# Tuning a minibinder against a Nonomuraea anti-sigma factor antagonist

Target, an anti-sigma factor antagonist from Nonomuraea (possibly one domain): MGSVDRTGFSWVVTQSDDAAVMSVMGELDLASVIEFRRGLGQAMANPTPPLVIVDLAAVDFCDSSGLNTLIWAANTVEAAHGHLVLSGTQPRLTRLLRMTGLHKRFRTCESVAAASELLSSPDR

Starting 85-residue binder: NPPEEASQAIDLILAGFTEAASADEDGLEEELDKIFVFVLKNPVLREALKSGDPEVREYVHNFAEYLEEEGDSERAKILRELLNQ

Here is the predicted structure of the unmutated complex.
Amino acid sequence: MGSVDRTGFSWVVTQSDDAAVMSVMGELDLASVIEFRRGLGQAMANPTPPLVIVDLAAVDFCDSSGLNTLIWAANTVEAAHGHLVLSGTQPRLTRLLRMTGLHKRFRTCESVAAASELLSSPDR
Amino acid sequence: NPPEEASQAIDLILAGFTEAASADEDGLEEELDKIFVFVLKNPVLREALKSGDPEVREYVHNFAEYLEEEGDSERAKILRELLNQ
Repeated sequence: MGSVDRTGFSWVVTQSDDAAVMSVMGELDLASVIEFRRGLGQAMANPTPPLVIVDLAAVDFCDSSGLNTLIWAANTVEAAHGHLVLSGTQPRLTRLLRMTGLHKRFRTCESVAAASELLSSPDR
Repeated sequence: NPPEEASQAIDLILAGFTEAASADEDGLEEELDKIFVFVLKNPVLREALKSGDPEVREYVHNFAEYLEEEGDSERAKILRELLNQ
């Protein structure tokens, strides 16, 4: 299931093995916060506790509001006793995560397939 | 009020990082220098550092690590010395 807003920001939630995959497209900024949170809510609905992959391969811009939204997402999933993995961060976002040190806050994988395998591991 | 200053400092430093992350190769050094000068001289951030706010200190520490990894040992050393004050 997914949604598209007027700014072109969109998300789609699918399943991969035991995890929900929230594929995000467009820009992560103040204008997309509300819609991103709606998508996360759907991704967390199944399974319980939530296993969520946020696929960022189609996200080419992220500002401070976007970073705060990703931090909120990780905190929200963890508060529900789940696990969140980011996949496919583009070079700008990867650099932003490195500059801020937030690459240490998030588990990241290069692909949804790698993230799905990580979350299916008994050692998660 | 230390919590308000820390929150403001975090927002300002994150805004600087987003500008740097969005810069092309020619503009990246200019944006990094702006963040560096901001950390050294901005009174809101300096007050948050002096109050010992752990999140502000962590962002400054992480910026120093980034500069070191990119080969800028001189600016990284300056930031680490600032954190030891």

The target site combines a loop (D60 to D63) with a mostly helical stretch (R92 to K104), where L96 and M99 lie among basic side chains. All structures and binding effects here are computed, not measured. Every change is to the binder, and each candidate is compared with the reference, the best design so far.

## 1. T18→N, Y66→E

T18 in helix 1 touches target D63, while Y66 in helix 4 lies against target R95, R98 and M99. The pair is predicted to be strongly deleterious, and no reliable pose emerges. Glutamate may complement arginine's charge yet fail to replace the ring's broad surface.

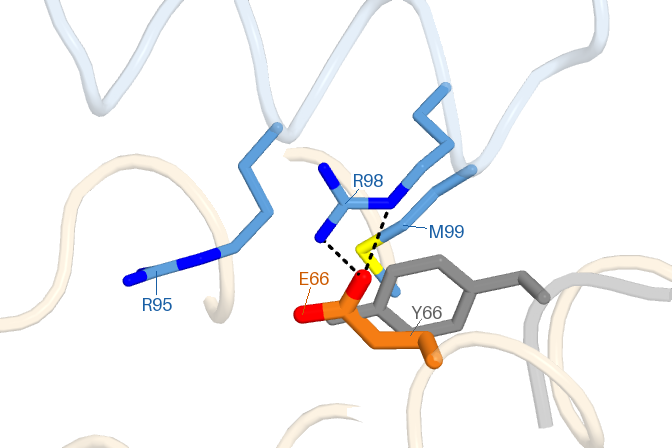
Y66→E beside target R95, R98 and M99, with the old side chain gray, the new one orange and target residues blue. The close-ups each come from a single predicted structure, whose polar contacts are dashed; the text goes by what most predictions agree on, which may be fewer bonds.

## 2. F17→L, A20→I, A23→K, Y66→F

F17 touches target M99 and T100, A20 touches M99, and A23's backbone hydrogen-bonds to target R95. Y66 sits as before. The predicted effect is neutral, so the reference stays. K23 only grazes R95, but L17, I20 and F66 keep their partners, suggesting that the tyrosine hydroxyl is dispensable.

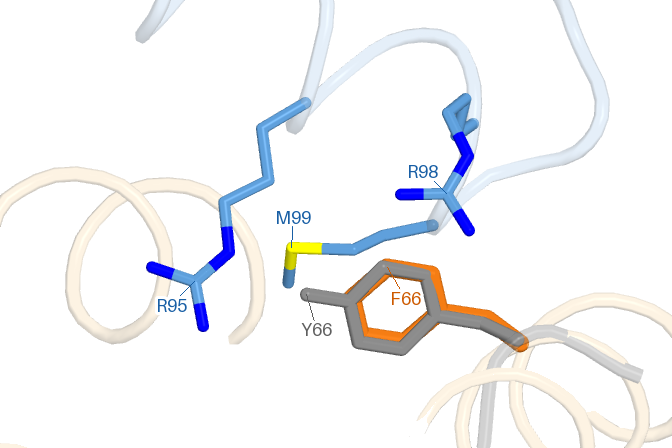
Y66→F with target R95, R98 and M99.

## 3. F17→L, A23→D, L28→M, Y66→L

Three of those positions change again, along with helix 2's L28, which rests on target R95. This set is predicted to destabilize the complex severely. L17 keeps only target T100, L66 keeps only M99, D23 loses contact and M28 hardly reaches the target. Since L17 was tolerated earlier, thinner packing around R95 is the likelier cause.

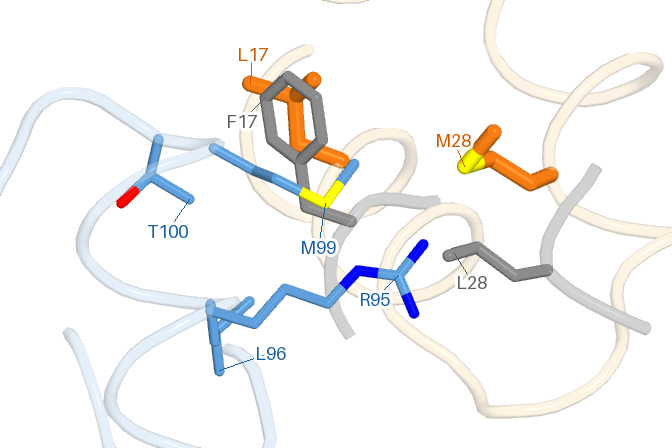
F17→L and L28→M near target R95, L96, M99 and T100.

## 4. L14→M, E58→K, N62→D, Y66→I

L14 skims the target near S64, and E58 has no lasting contact. N62 hydrogen-bonds to target K104 and the T100 backbone, near Y66. The combination is predicted to be highly deleterious, with no dependable pose. Aspartate cannot donate N62's backbone hydrogen bond, and the ring at 66 is gone again. Either could matter.

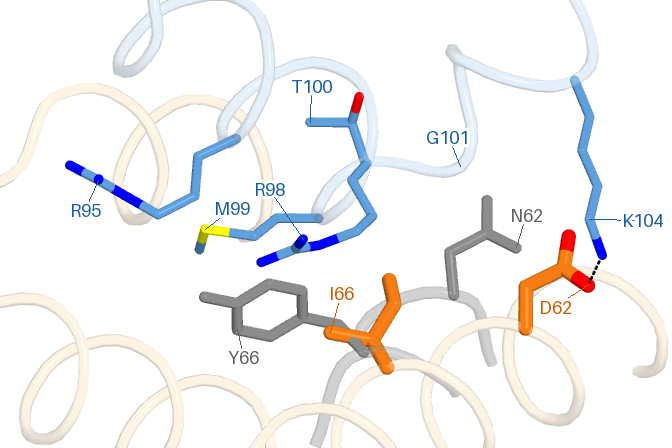
N62→D and Y66→I with target R95, R98, M99, T100 and K104.

## 5. S22→Y, N62→S

S22, at the end of helix 1, only brushes target F61 and R92. N62 holds the hydrogen bonds just described. These changes are predicted to stabilize the complex, and both enter the reference.

Y22 lies against target F61, C62 and R92, hydrogen-bonding to C62's backbone and, through its own backbone, to R92. Binder A23's hydrogen bond moves from target R95 to R92. S62 merely touches T100, so the gain probably comes from tyrosine filling unused surface.

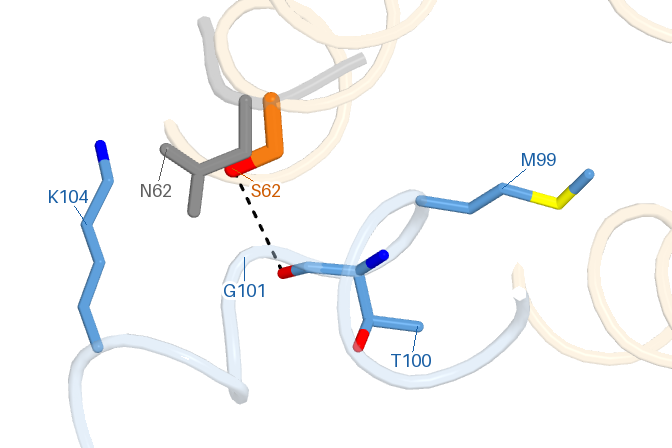
N62→S near target M99, T100, G101 and K104.

## 6. A21→W, Y22→M

A21 touches target L96 and hydrogen-bonds to R95 through its backbone, while Y22 bridges target F61, C62 and R92. A large destabilization is predicted. W21 spreads across target D60 to C62, R92 and L96, but M22 retains only F61. Tryptophan's bulk apparently cannot make up for the lost tyrosine and R95 hydrogen bond.

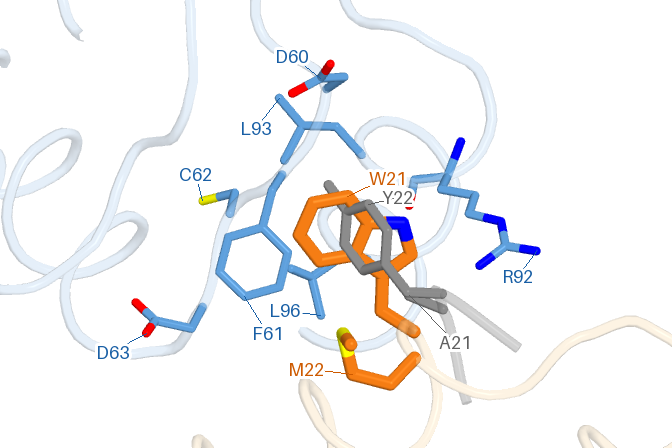
A21→W and Y22→M with target D60, F61, C62, R92 and L96.

## 7. Y22→V, A23→Q, D24→Y, L32→W

Y22 and A23 both hydrogen-bond to target R92. D24 grazes that arginine, and L32 grazes target M99. Together the changes are predicted to be strongly deleterious. The binder shifts, V22 scarcely reaches R92, and the other three make no stable contact. Valine is presumably too short to do tyrosine's job.

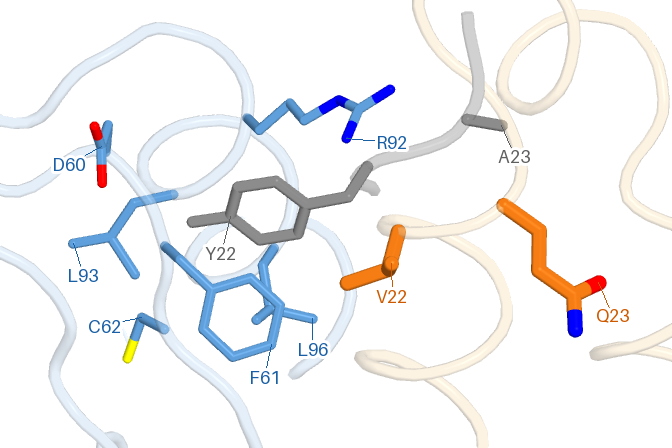
Y22→V and A23→Q near target F61, C62 and R92.

## 8. N1→S, L12→R, T18→V, E58→G

Of these, only T18 steadily touches the target, at F61 and D63. The set is predicted to be beneficial, and all four changes join the reference. V18 keeps both partners and adds target L96, while the others remain out of contact. Trading a hydroxyl for a methyl plausibly suits this greasy patch, although that change is never tested alone.

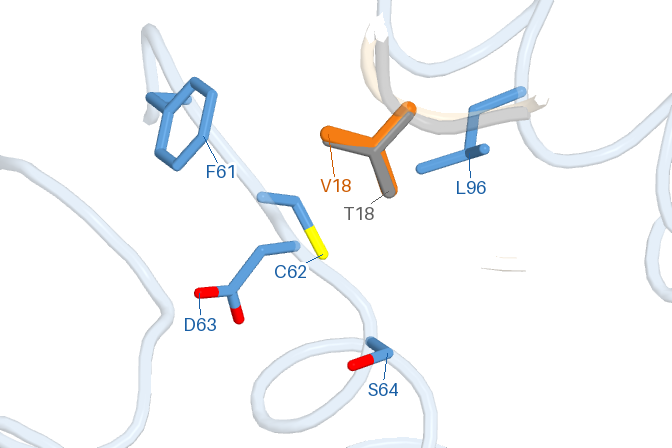
T18→V with target F61, D63 and L96.

## 9. F17→I, E47→R

F17 covers target M99 and T100, whereas E47 in helix 3 makes no contact. The outcome is predicted to be neutral, and neither is kept. I17 touches the same residues, so an aliphatic side chain seems sufficient here.

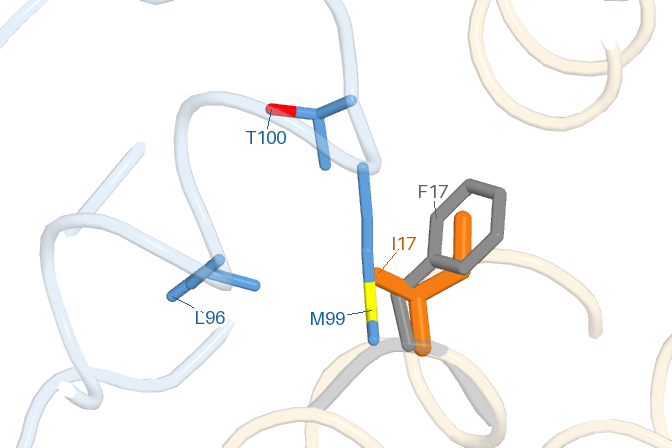
F17→I beside target L96, M99 and T100.

## 10. V18→R, L28→M, E69→N, E70→D

V18 touches target F61, D63 and L96, and L28 touches target R95. E69 and E70 form salt bridges with target R98. This candidate is predicted to destabilize the complex. R18 loses L96, M28 loosens, and neither N69 nor D70 holds R98. Lost charge pairing and poorer packing may both contribute.

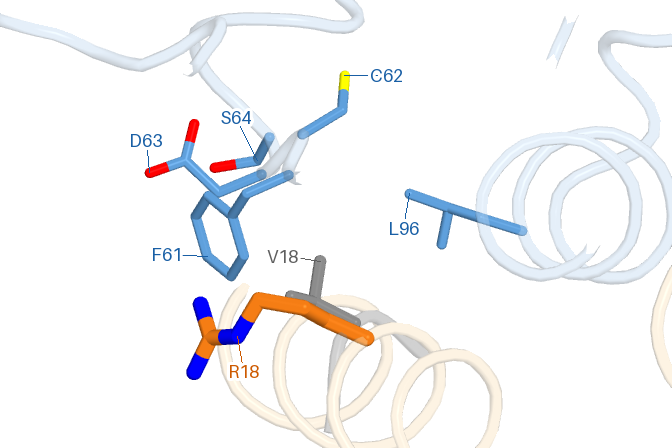
V18→R with target F61, D63 and L96.

## 11. E25→D, H61→A

Neither binder E25 nor H61 engages the target. Their replacement is predicted to be neutral and is not adopted. The new residues also make no contact, which likely explains it.

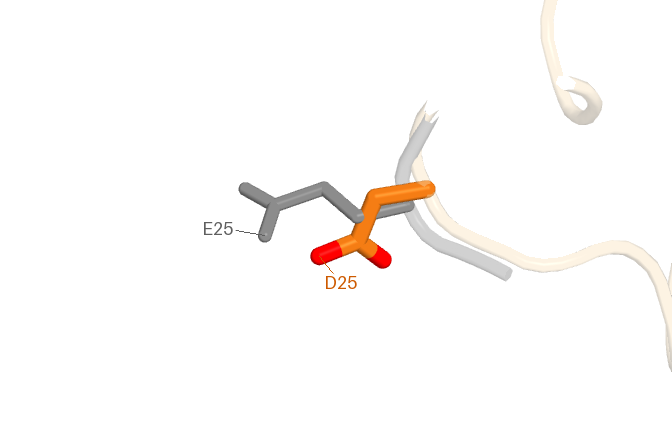
E25→D, with no target residue close enough to draw.

## 12. V18→R, A20→G, A21→G, E70→D

V18 and A21 share target L96, A20 touches target M99, and E70 pairs with target R98. The predicted effect is severely deleterious. The binder docks differently, with R18 on target G101 and L102 and D70 paired with R92. Glycines remove packing surface and tend to weaken helices, which may compound the arginine's poor fit.

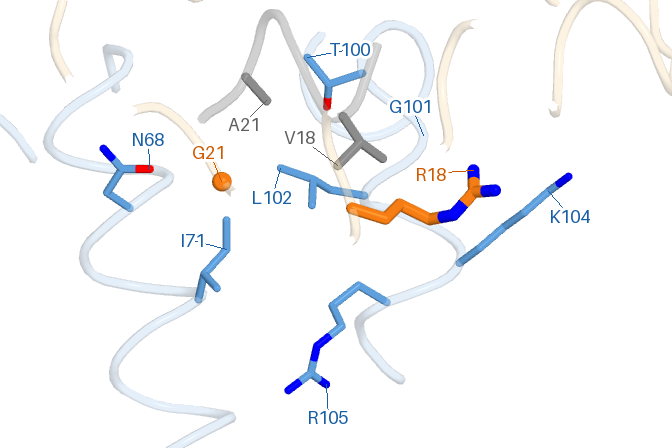
V18→R and A21→G near target N68, I71, G101 and L102, with the old binder laid onto the new pose.

## 13. D11→E, D24→E

D11 has no steady partner, and D24 skims target R92. Lengthening both is predicted to be neutral, leaving the reference in place. E11 just reaches target S64 and E24 still skims R92, probably too lightly to matter.

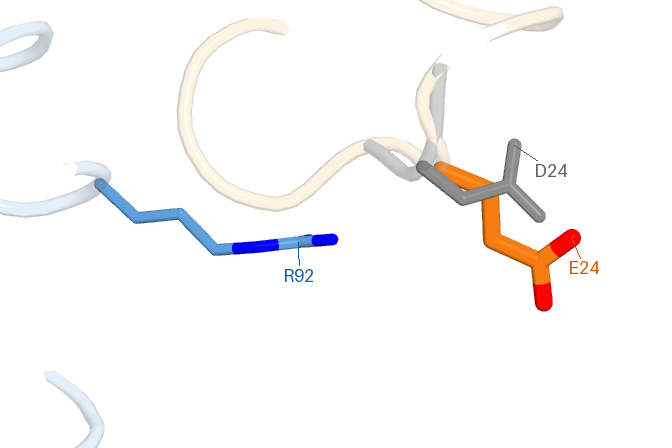
D24→E beside target R92.

## 14. P2→F, F17→I, S62→N, E69→D

P2 makes no contact. F17 touches target M99 and T100, S62 touches T100, and E69 pairs with target R98. The net prediction is neutral, so nothing carries forward. N62 regains its hydrogen bond to T100's backbone, while I17 loses T100 and D69 barely reaches R98. These effects may cancel, or each may be small.

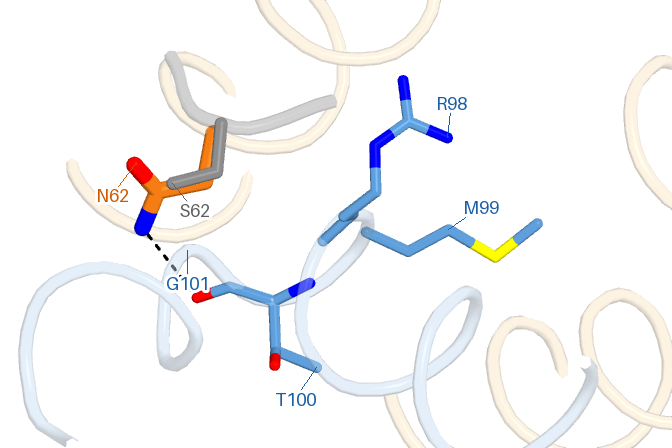
S62→N near target R98, M99, T100 and G101.

## 15. D24→E, G27→E

D24 sits at the fringe of target R92, and G27 has no partner. The pair is predicted to be neutral and is dropped. E24 now forms a salt bridge with R92, but the same change did not in candidate 13, so the bridge may be marginal.

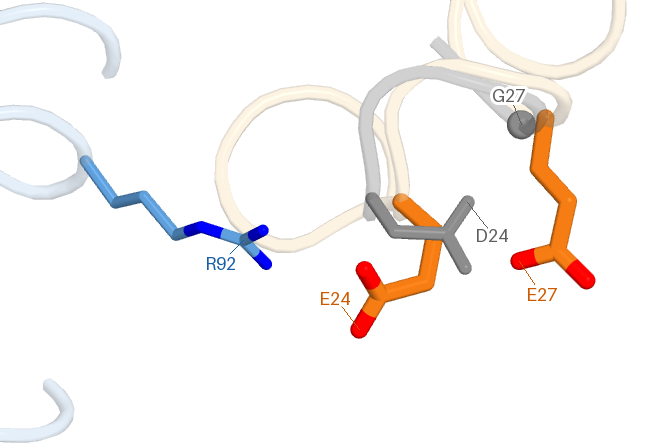
D24→E and G27→E with target R92.

## 16. I13→L, F17→I

I13 is out of contact, while F17 lies on target M99 and T100. A neutral effect is predicted, and the reference stands. L13 touches nothing on the target and I17 keeps only M99, again suggesting that position 17 needs no ring.

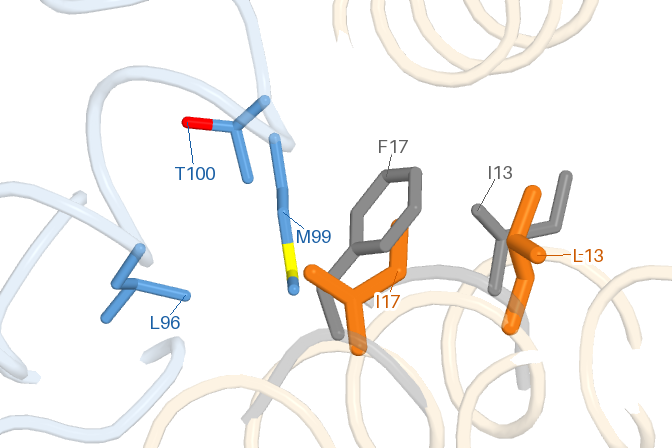
F17→I and I13→L near target L96, M99 and T100.

## The final design and what the target favors

Candidate 8 is the best overall, carrying N1→S, L12→R, T18→V, S22→Y, E58→G and N62→S. Its modelled interface is confident, and it is predicted to be far more favorable than the start.

Final sequence: SPPEEASQAIDRILAGFVEAAYADEDGLEEELDKIFVFVLKNPVLREALKSGDPEVRGYVHSFAEYLEEEGDSERAKILRELLNQ

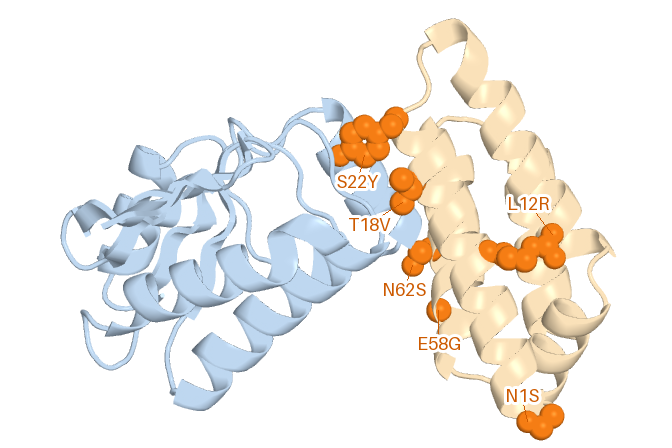
The final complex, with the target pale blue, the binder pale orange and side chains that differ from the start as orange spheres.

Because the changes came in groups, individual roles are inferred. The predictions favor tyrosine at binder position 22, reaching target F61, C62 and R92, and an aromatic ring at 66, across target R95, R98 and M99. They also favor a compact hydrophobe at 18 and alanine at 21 against target L96. Hydrophobic residues at 17 and 20 cover target M99, with some freedom of shape, and position 62 accepts serine or asparagine.

The favored design retains L28 against target R95, E65 against K104, and E69 and E70 against R98. The predictions argue against removing the rings at 22 or 66, placing arginine at 18, putting glycines at 20 and 21, or shortening both glutamates that face R98.